Designing a minibinder against a ribosomal-protein-alanine N-acetyltransferase

The target is a ribosomal-protein-alanine N-acetyltransferase from Bacteroidota, and the binder is a helical protein of 86 residues.

Target sequence: MLSLNFTPFPQLRTPRLLLRQLSVSDTNHLYYLRSQPDIMQYILRPLHKNAQETQQYIQMLNDNCAANESVNWAITLQSHPQQLIGTIGYVRMHKEDYRAEVGYLLHHHYHRQGLMHEALQAVLHYGFTTLQLNSVMAITAPANTGSNKTLEKCGFQQEGHLKESNFFEGAYYDSLYWALLARQYRR

Starting binder: MSEVDLELEQESPEFREFYRRMKAAVGELLGEESAFSLAKAYFKRLKELKAALGDSDEIDDLLLAQARAAAERMAENRSSRSRRYV

The predicted pose of the binder on its target:
């Protein structure tokens, strides 16, 4: 079984980014992302209705981290480390399988600048080297071409297209399943 | 002897009792190491609240109930029944 310890919090740095723990001071920036239909269009989760709901979500993420059940980072620019521009993390850990599911979200202003690719590479490095994961997976909507291309650039391979595999708010949605194995990452 | 057992010997009697209660509240939902790590975070919060509001068993009960609710959400999140998109 995978053995995890996220204390102290595993902050990560890239040439342009600081990946740090979320705090209550991130509430307003994260609320903006989690309340916008266009930003959330490919994420099958209810929009946040108010900032208090976002603050509770941040507490949930930090409780999960304290329990070593998952780990999530605020994405910030090193030049503006107090301003959350997105989130990335291992949102589900399958400890008996040495496998984790990655999830992420980025403010649209920062799309197409290689920032998510840069963040994902740092998180994958941490996952395969520090956490000793055997595989990382992701689930996307077929229409989310930006995320699909980011996963491909990081070396993920599509392993499935499950038709109408999710029911959400009265509609059915397809899922693409992606995976990256440790032996493929080290290649 | 587990790593948790060794670390408990270094903790205060108050923390050890709080951990026993946390383990009872969340033990079936979380593994021993996860419950221990969560107990350390919640114990810090417990001490801060008691310093601010006074020593009351109601504060302990409230925090343990919150920890149970958090553990239930963690167990649900590990379920493969729900798909999540990125």
């Amino acid at each position: 079984m995978l053995s995890l310890n996220f204390t102290p919090f595993p902050q990560l740095r890239t040439p342009r980014l600081l990946l740090r723990q979320l705090s209550v001071s991130d509430t307003n920036h994260l609320y903006y992302l989690r309340s916008q239909p266009d930003i959330m269009q490919y994420i099958l989760r209810p929009l946040h209705k108010n900032a208090q709901e976002t603050q509770q979500y941040i507490q949930m993420l930090n409780d999960n981290c304290a329990a070593n059940e998952s780990v999530n980072w605020a994405i910030t620019l090193q030049s503006h480390p107090q301003q959350l521009i997105g989130t990335i993390g291992y949102v589900r850990m399958h400890k008996e399988d040495y496998r984790a599911e990655v999830g992420y979200l980025l403010h649209h202003h920062y799309h197409r600048q290689g920032l998510m690719h840069e963040a994902l590479q740092a998180v994958l490095h941490y996952g395969f080297t520090t956490l000793q994961l055997n595989s990382v997976m992701a689930i996307t909507a077929p229409a989310n071409t930006g995320s699909n291309k980011t996963l491909e650039k990081c070396g993920f391979q599509q392993e499935g297209h499950l038709k109408e595999s999710n029911f959400f708010e009265g509609a059915y949605y397809d899922s693409l399943y992606w995976a990256l194995l440790a032996r493929q990452y080290r290649r | 002897m587990s790593e948790v057992d060794l670390e408990l010997e270094q903790e205060s009697p108050e923390f050890r009792e709080f951990y026993r209660r946390m383990k009872a509240a969340v033990g079936e939902l979380l593994g021993e190491e996860s419950a221990f790590s969560l107990a350390k975070a919640y114990f810090k919060r417990l001490k801060e609240l008691k310093a601010a509001l006074g020593d009351s068993d109601e504060i302990d009960d409230l925090l343990l109930a919150q920890a149970r609710a958090a553990a239930e959400r963690m167990a649900e999140n590990r379920s493969s029944r729900s798909r999540r998109y990125v």

The site has two main parts. The binder's third and fourth helices lie against a target helix and loop running from Met60 to Glu69, which include the acidic Asp63. The binder's C-terminal tail reaches toward the target's strands and nearby loops, around Val91, Ile139 and Ser175.

All structures and binding effects described here are predicted by computation, and none is measured in the laboratory. Each round alters the running best, initially the starting binder, and is compared with it. Changes always refer to binder residues.

Round 1. Asn77Leu replaces a fourth-helix residue that hydrogen-bonds to the target's Arg92 and to the backbone of its Val91. Predicted affinity is compromised, and the change is dropped. The variant has no reliable pose, but leucine's side chain cannot form hydrogen bonds, so the loss of a polar anchor is a likely cause.

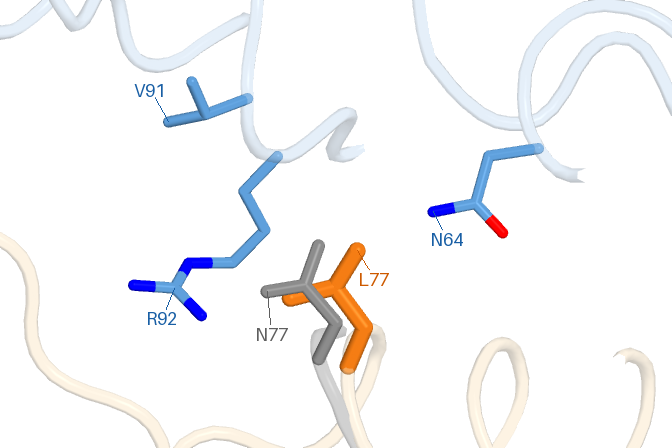
Asn77Leu beside target Asn64, Val91 and Arg92, with the old side chain gray, the new one orange and target residues blue. Each close-up shows one of several predicted models, with close polar atoms joined by dashes; only those that persist from model to model count as bonds in the text.

Round 2. Tyr42Trp alters a third-helix residue that packs against target Asp63 and hydrogen-bonds to it, while Arg84Leu removes a tail charge lying near the like-charged target Arg45. What the pair does to predicted binding is weaken it, so neither stays. The binder's placement becomes uncertain. Tryptophan may fit poorly beside the aspartate, but either change could be responsible.

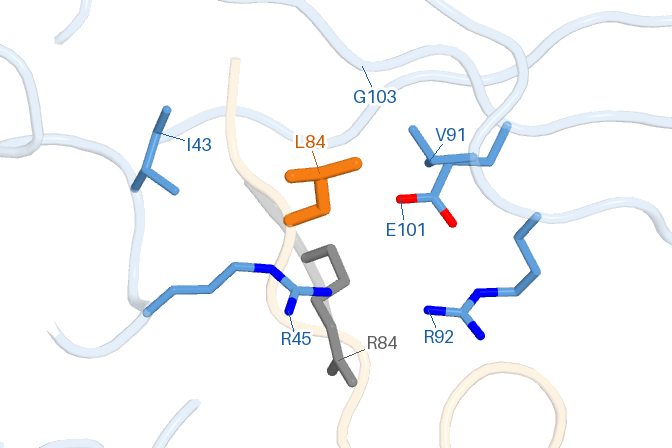
Arg84Leu with target Arg45, Val91, Arg92 and Glu101.

Round 3. Ala41Gly trims a third-helix residue that only grazes target Ala66. Should it be made, recognition of the target is expected to deteriorate, and alanine stays. No dependable pose emerges. So faint a contact explains little, though glycine's flexibility could destabilize the helix.

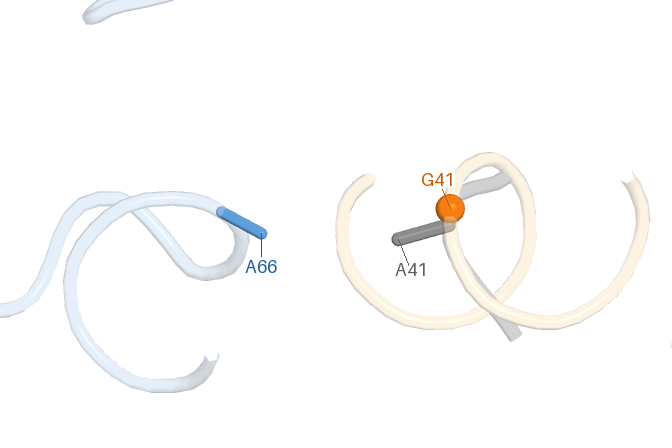
Ala41Gly next to target Ala66.

Round 4. Arg83Met changes a tail residue resting on target Ile139. When it is applied, modelled binding persists about unchanged, and it is not adopted. Methionine settles against target Leu44 and Asn166, while binder Tyr85 loses its packing on target Asn166 and its hydrogen bond to target Ser175. Binder Met74 also leaves target Glu69. The gains and losses may simply cancel.

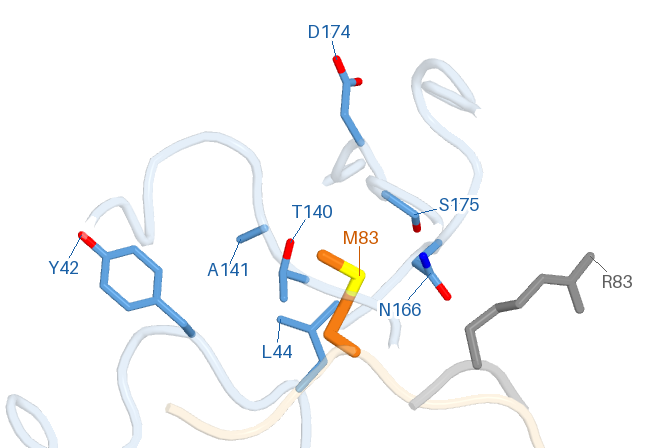
Arg83Met near target Leu44, Asn166 and Ser175, with the old binder laid onto the new pose.

Round 5. Ala41Asp puts an acid at the position skimming target Ala66. Tyr85Phe removes the hydroxyl from a tail residue that nestles among target Leu44, Thr140 and Ala141 and hydrogen-bonds to target Asn166, Asp174 and Ser175. In this variant, predicted recognition is poorer than in the running best, and both changes are discarded. Its pose is unresolved. Aspartate is a poor helix former and phenylalanine offers no polar group, but their effects cannot be separated.

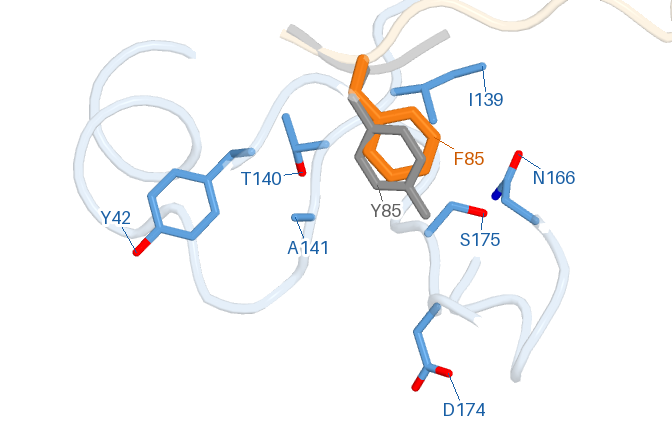
Tyr85Phe among target Thr140, Ala141, Asn166, Asp174 and Ser175.

Round 6. Arg45Met removes the third helix's salt bridge to target Asp63, and Ala70Ile enlarges a fourth-helix residue packed against that same aspartate. The prediction for the pair: a worse binder, which is set aside. With no trustworthy pose to inspect, lost charge pairing and crowding both remain plausible.

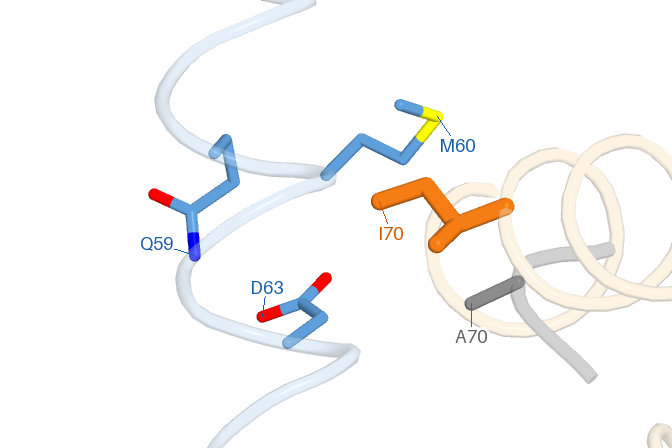
Ala70Ile facing target Gln59, Met60 and Asp63.

Round 7. Val86Ser changes the last residue, which leans on target Gly103 and Tyr104 and uses its backbone to hydrogen-bond with target Ile139 and Asn144. Predicted affinity is essentially unaltered, and valine is retained. Serine could make the same backbone bonds, but the pose is too uncertain to show whether it does.

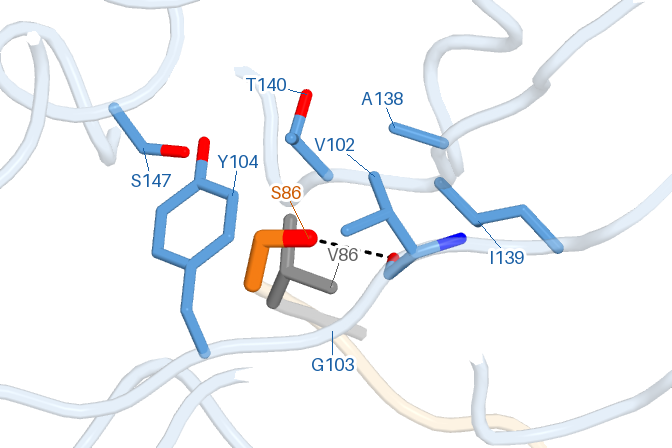
Val86Ser with target Gly103, Tyr104 and Ile139.

Round 8. Lys50Arg alters a third-helix residue with no lasting target contact. Met74Leu alters a fourth-helix residue spread over target Asp63, Asn64, Ala67 and Glu69. Together they weaken computed binding, and neither is kept. The complex cannot be modelled with confidence. Position 74 is the likelier cause because it lies in the interface, where leucine's shape may fit poorly, but it is not tested alone.

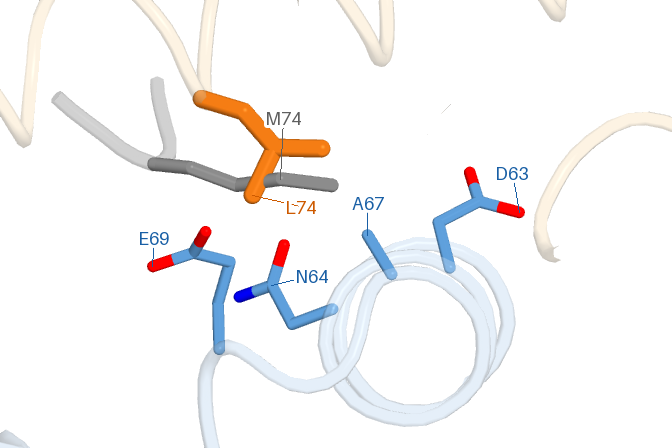
Met74Leu against target Asp63, Asn64, Ala67 and Glu69.

Round 9. Val86Arg puts a long, charged side chain where valine meets target Gly103, Tyr104 and Ile139. With this change, recognition should continue much as before, so the running best stands. Arginine finds no stable partner, and binder Ser34, Ser37 and Leu38 lose contacts with target Glu69, Asn68 and Ala67, respectively. The contacts do not explain why this costs so little, though both substitutions suggest that valine is dispensable.

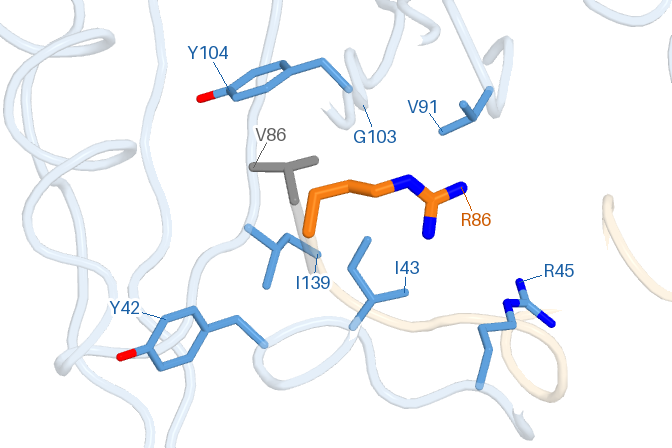
Val86Arg near target Arg45, Gly103, Tyr104 and Ile139.

Round 10. Met74Val shortens the side chain lying across target Asp63, Asn64, Ala67 and Glu69, and Ser82Arg changes a tail residue with no regular partner. When they are applied, contact with the target should strengthen, and the variant becomes the running best. Valine keeps all those neighbors except Ala67. Binder Arg82 makes a backbone hydrogen bond to target Arg92, despite approaching the positive target Arg45. Binder Arg73 gains a salt bridge to target Asp63, and binder Arg78 packs on target Glu69. Valine, shorter than methionine or leucine, may let the helix seat better, but the credit belongs to the pair.

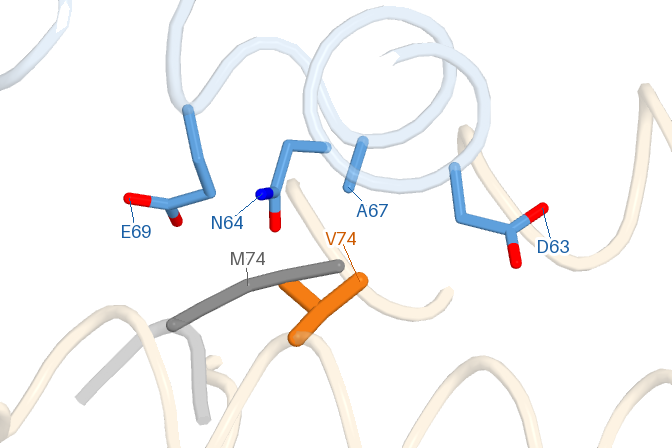
Met74Val with target Asp63, Asn64, Ala67 and Glu69.

Round 11. Gly31Arg adds a side chain at a loop position that has no consistent target contact. Arg84Tyr replaces the arginine now resting on target Val91, close to target Arg45. In this variant, predicted recognition is improved over the running best, and both changes carry forward. Tyrosine packs against target Arg45, Val91 and Arg92. Binder Arg31 forms a salt bridge with target Glu69, though it nears target Lys95, and binder Asn77 gains a hydrogen bond to target Asn64. A flat, neutral ring plausibly suits the target's arginines, relieving repulsion and offering a face that the earlier leucine lacks. The new salt bridge could matter as well.

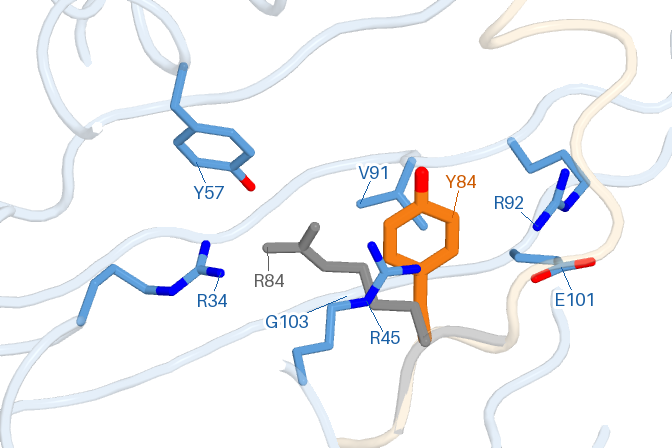
Arg84Tyr among target Arg45, Val91, Arg92 and Glu101.

Round 12. Arg83Lys changes a residue that now touches target Ile139 and Asn166 and hydrogen-bonds to target Arg45 and Tyr177. Tyr85Trp enlarges the ring held in the pocket around target Leu44, Ile139 and Ser175. The computed result: no real change in binding, and neither is adopted. Lysine keeps the packing but hydrogen-bonds to target Asn166 instead. Tryptophan retains all of tyrosine's packing partners without its hydrogen bonds, which suggests that a large ring filling the pocket can make up for them.

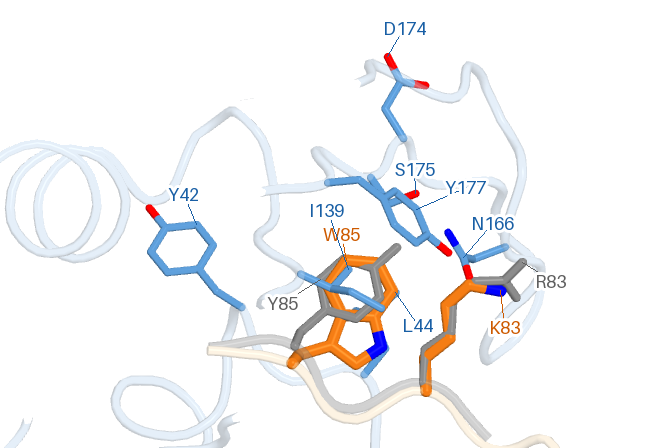
Tyr85Trp and Arg83Lys with target Leu44, Ile139, Asn166, Ser175 and Tyr177.

Round 13. Ala70Glu replaces the small side chain tucked against target Asp63. Predicted affinity is severely compromised, and alanine stays. No convincing pose is found. Glutamate probably brings too much bulk, as isoleucine may have done, and also sets a negative charge against the aspartate.

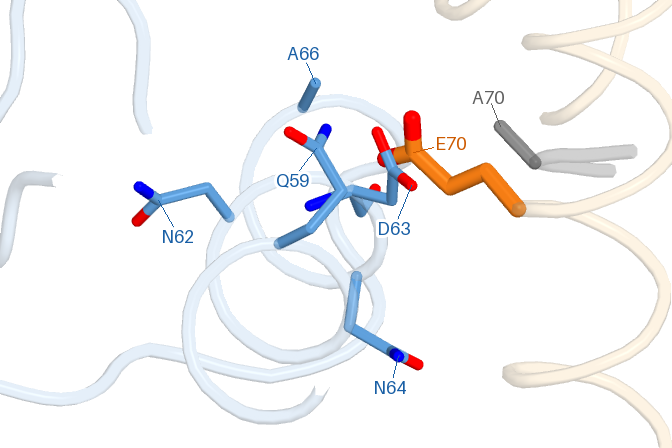
Ala70Glu near target Gln59, Asp63 and Asn64, with the variant laid onto the earlier design's pose.

Round 14. Arg45Asn changes a binder arginine that by now only brushes target Gln59 and Asp63. Its predicted effect is to weaken binding, so it is rejected. Asparagine makes no sustained contact, although binder Arg73 gains packing on target Met60. Both replacements tried here remove a positive charge, so attraction to target Asp63 may matter even without a close salt bridge.

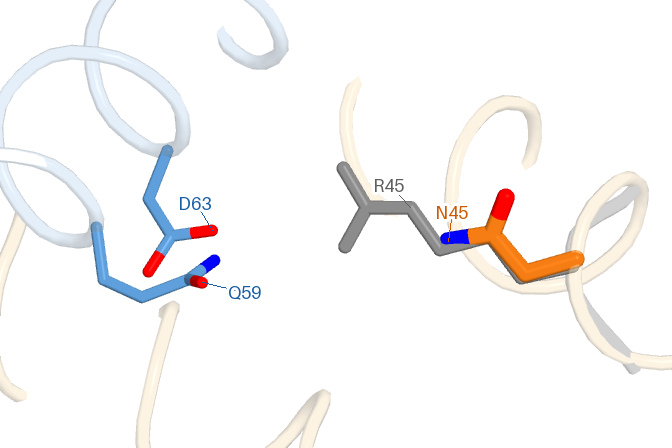
Arg45Asn opposite target Gln59 and Asp63.

Round 15. Tyr42Lys replaces the binder ring that lies on target Asp63 and hydrogen-bonds to it and to target Gln59. Should it be made, recognition is predicted to improve greatly, and this becomes the running best. Lysine forms a salt bridge with target Asp63, while binder Arg73 trades its own bridge there for packing on target Met60. Binder Gln66 meets target Gln59, binder Asn77 gains a backbone hydrogen bond to target Arg92, and binder Arg31 leaves target Glu69. A flexible, positive side chain likely complements the aspartate better than neutral tyrosine or tryptophan.

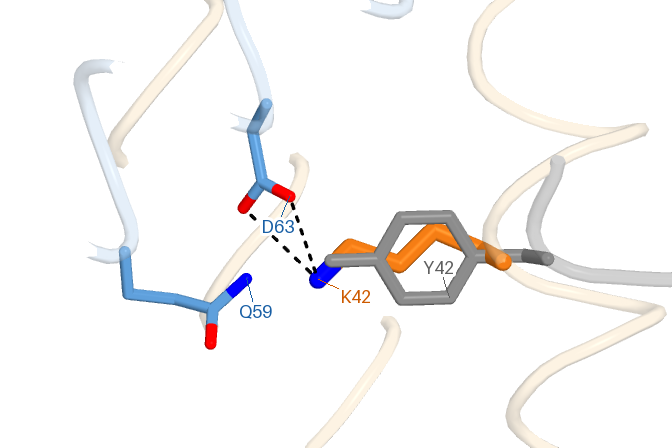
Tyr42Lys beside target Gln59 and Asp63.

Round 16. Ser37Ala removes a third-helix hydroxyl that hydrogen-bonds to target Asn68, and Tyr85Arg replaces the ring in the pocket around target Leu44, Ile139 and Ser175. When both are applied, modelled binding weakens sharply, and neither is kept. Alanine still touches target Ala67 but loses the hydrogen bond. Arginine makes hydrogen bonds in the pocket yet gives up packing on target Ile43, Thr140, Asn166 and Ser175. Binder Arg83 gains a salt bridge to target Glu101, while binder Arg31 loses one to target Glu96. Poorer pocket filling is a likely cause, though the missing serine may contribute.

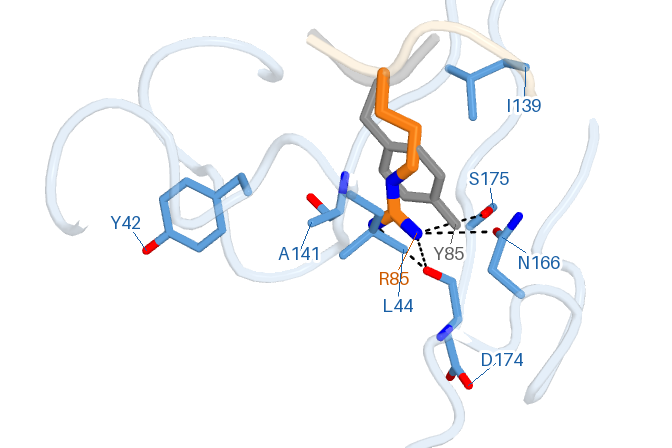
Tyr85Arg with target Leu44, Ile139, Ala141, Asn166 and Ser175.

Round 17. Arg31Tyr replaces the loop residue that now touches target Met1 and pairs with target Glu96. Ala70His enlarges a residue in light contact with target Met60, Asp63 and Asn64. In this variant, predicted recognition is far poorer than in the running best, and both changes are dropped. The pose is indeterminate. Crowding would fit every substitution at position 70, but tyrosine also cannot keep the salt bridge at position 31.

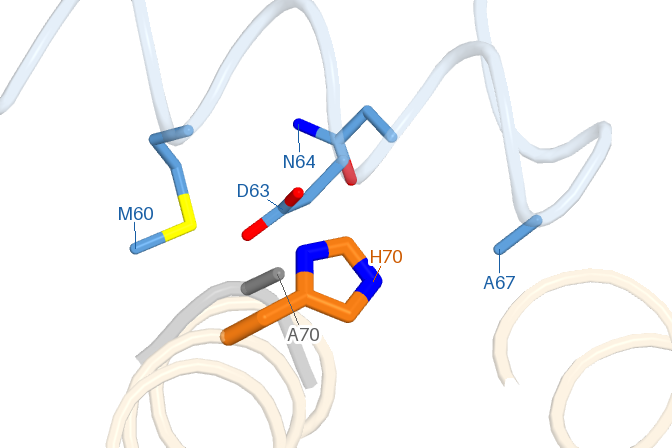
Ala70His facing target Met60, Asp63, Asn64 and Ala67.

Round 18. Gln66Leu alters a fourth-helix residue lying against target Gln59, and Tyr85His shrinks the ring in the pocket around target Ile139. The prediction: a much worse binder, so the running best stands. Leucine holds no lasting contact. Histidine keeps a hydrogen bond to target Ser175 and packs on target Leu44, Ile139 and Thr140, but loses the rest of the pocket. The smaller ring probably underfills it, although the change at position 66 may share the blame.

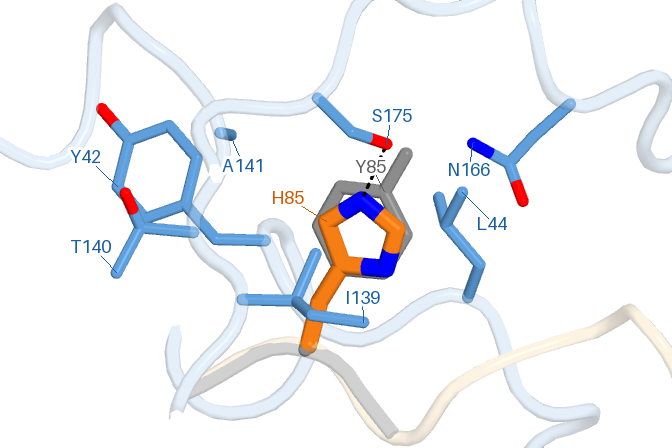
Tyr85His among target Leu44, Ile139, Thr140, Asn166 and Ser175.

The best design overall comes from round 15 and carries Gly31Arg, Tyr42Lys, Met74Val, Ser82Arg and Arg84Tyr. It is predicted to bind far better than the starting binder, with a confidently modelled interface.

Final binder: MSEVDLELEQESPEFREFYRRMKAAVGELLREESAFSLAKAKFKRLKELKAALGDSDEIDDLLLAQARAAAERVAENRSSRRRYYV

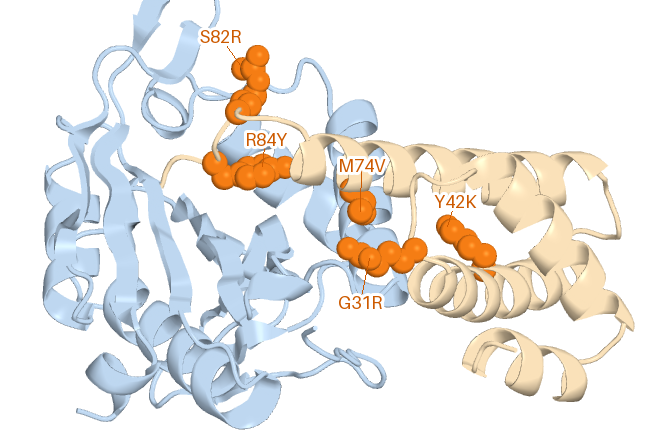
The whole final complex, with the target pale blue, the binder pale orange and the side chains that differ from the start as orange spheres.

Around target Asp63, the predictions favor positive charge and little bulk. Lysine at binder position 42 is the clearest case, since it brings a large predicted gain on its own. They also favor keeping binder Arg45 nearby, alanine at positions 41 and 70, and the polar Asn77 against target Arg92. Binder Ser34, Ser37 and Leu38 hold the stretch around target Ala67 in the final model.

In the tail, the predictions favor a large aromatic residue at position 85, tyrosine or possibly tryptophan, and tyrosine at position 84 against the target's arginines. The evidence at these positions comes from paired changes, as does the support for binder Arg31, Val74 and Arg82. Binder positions 83 and 86 appear tolerant.

The choices the predictions disfavor are bulk or negative charge at binder position 70, glycine at 41, loss of charge at 45, leucine at 77 and, less certainly, side chains at 85 that leave the target's pocket partly empty.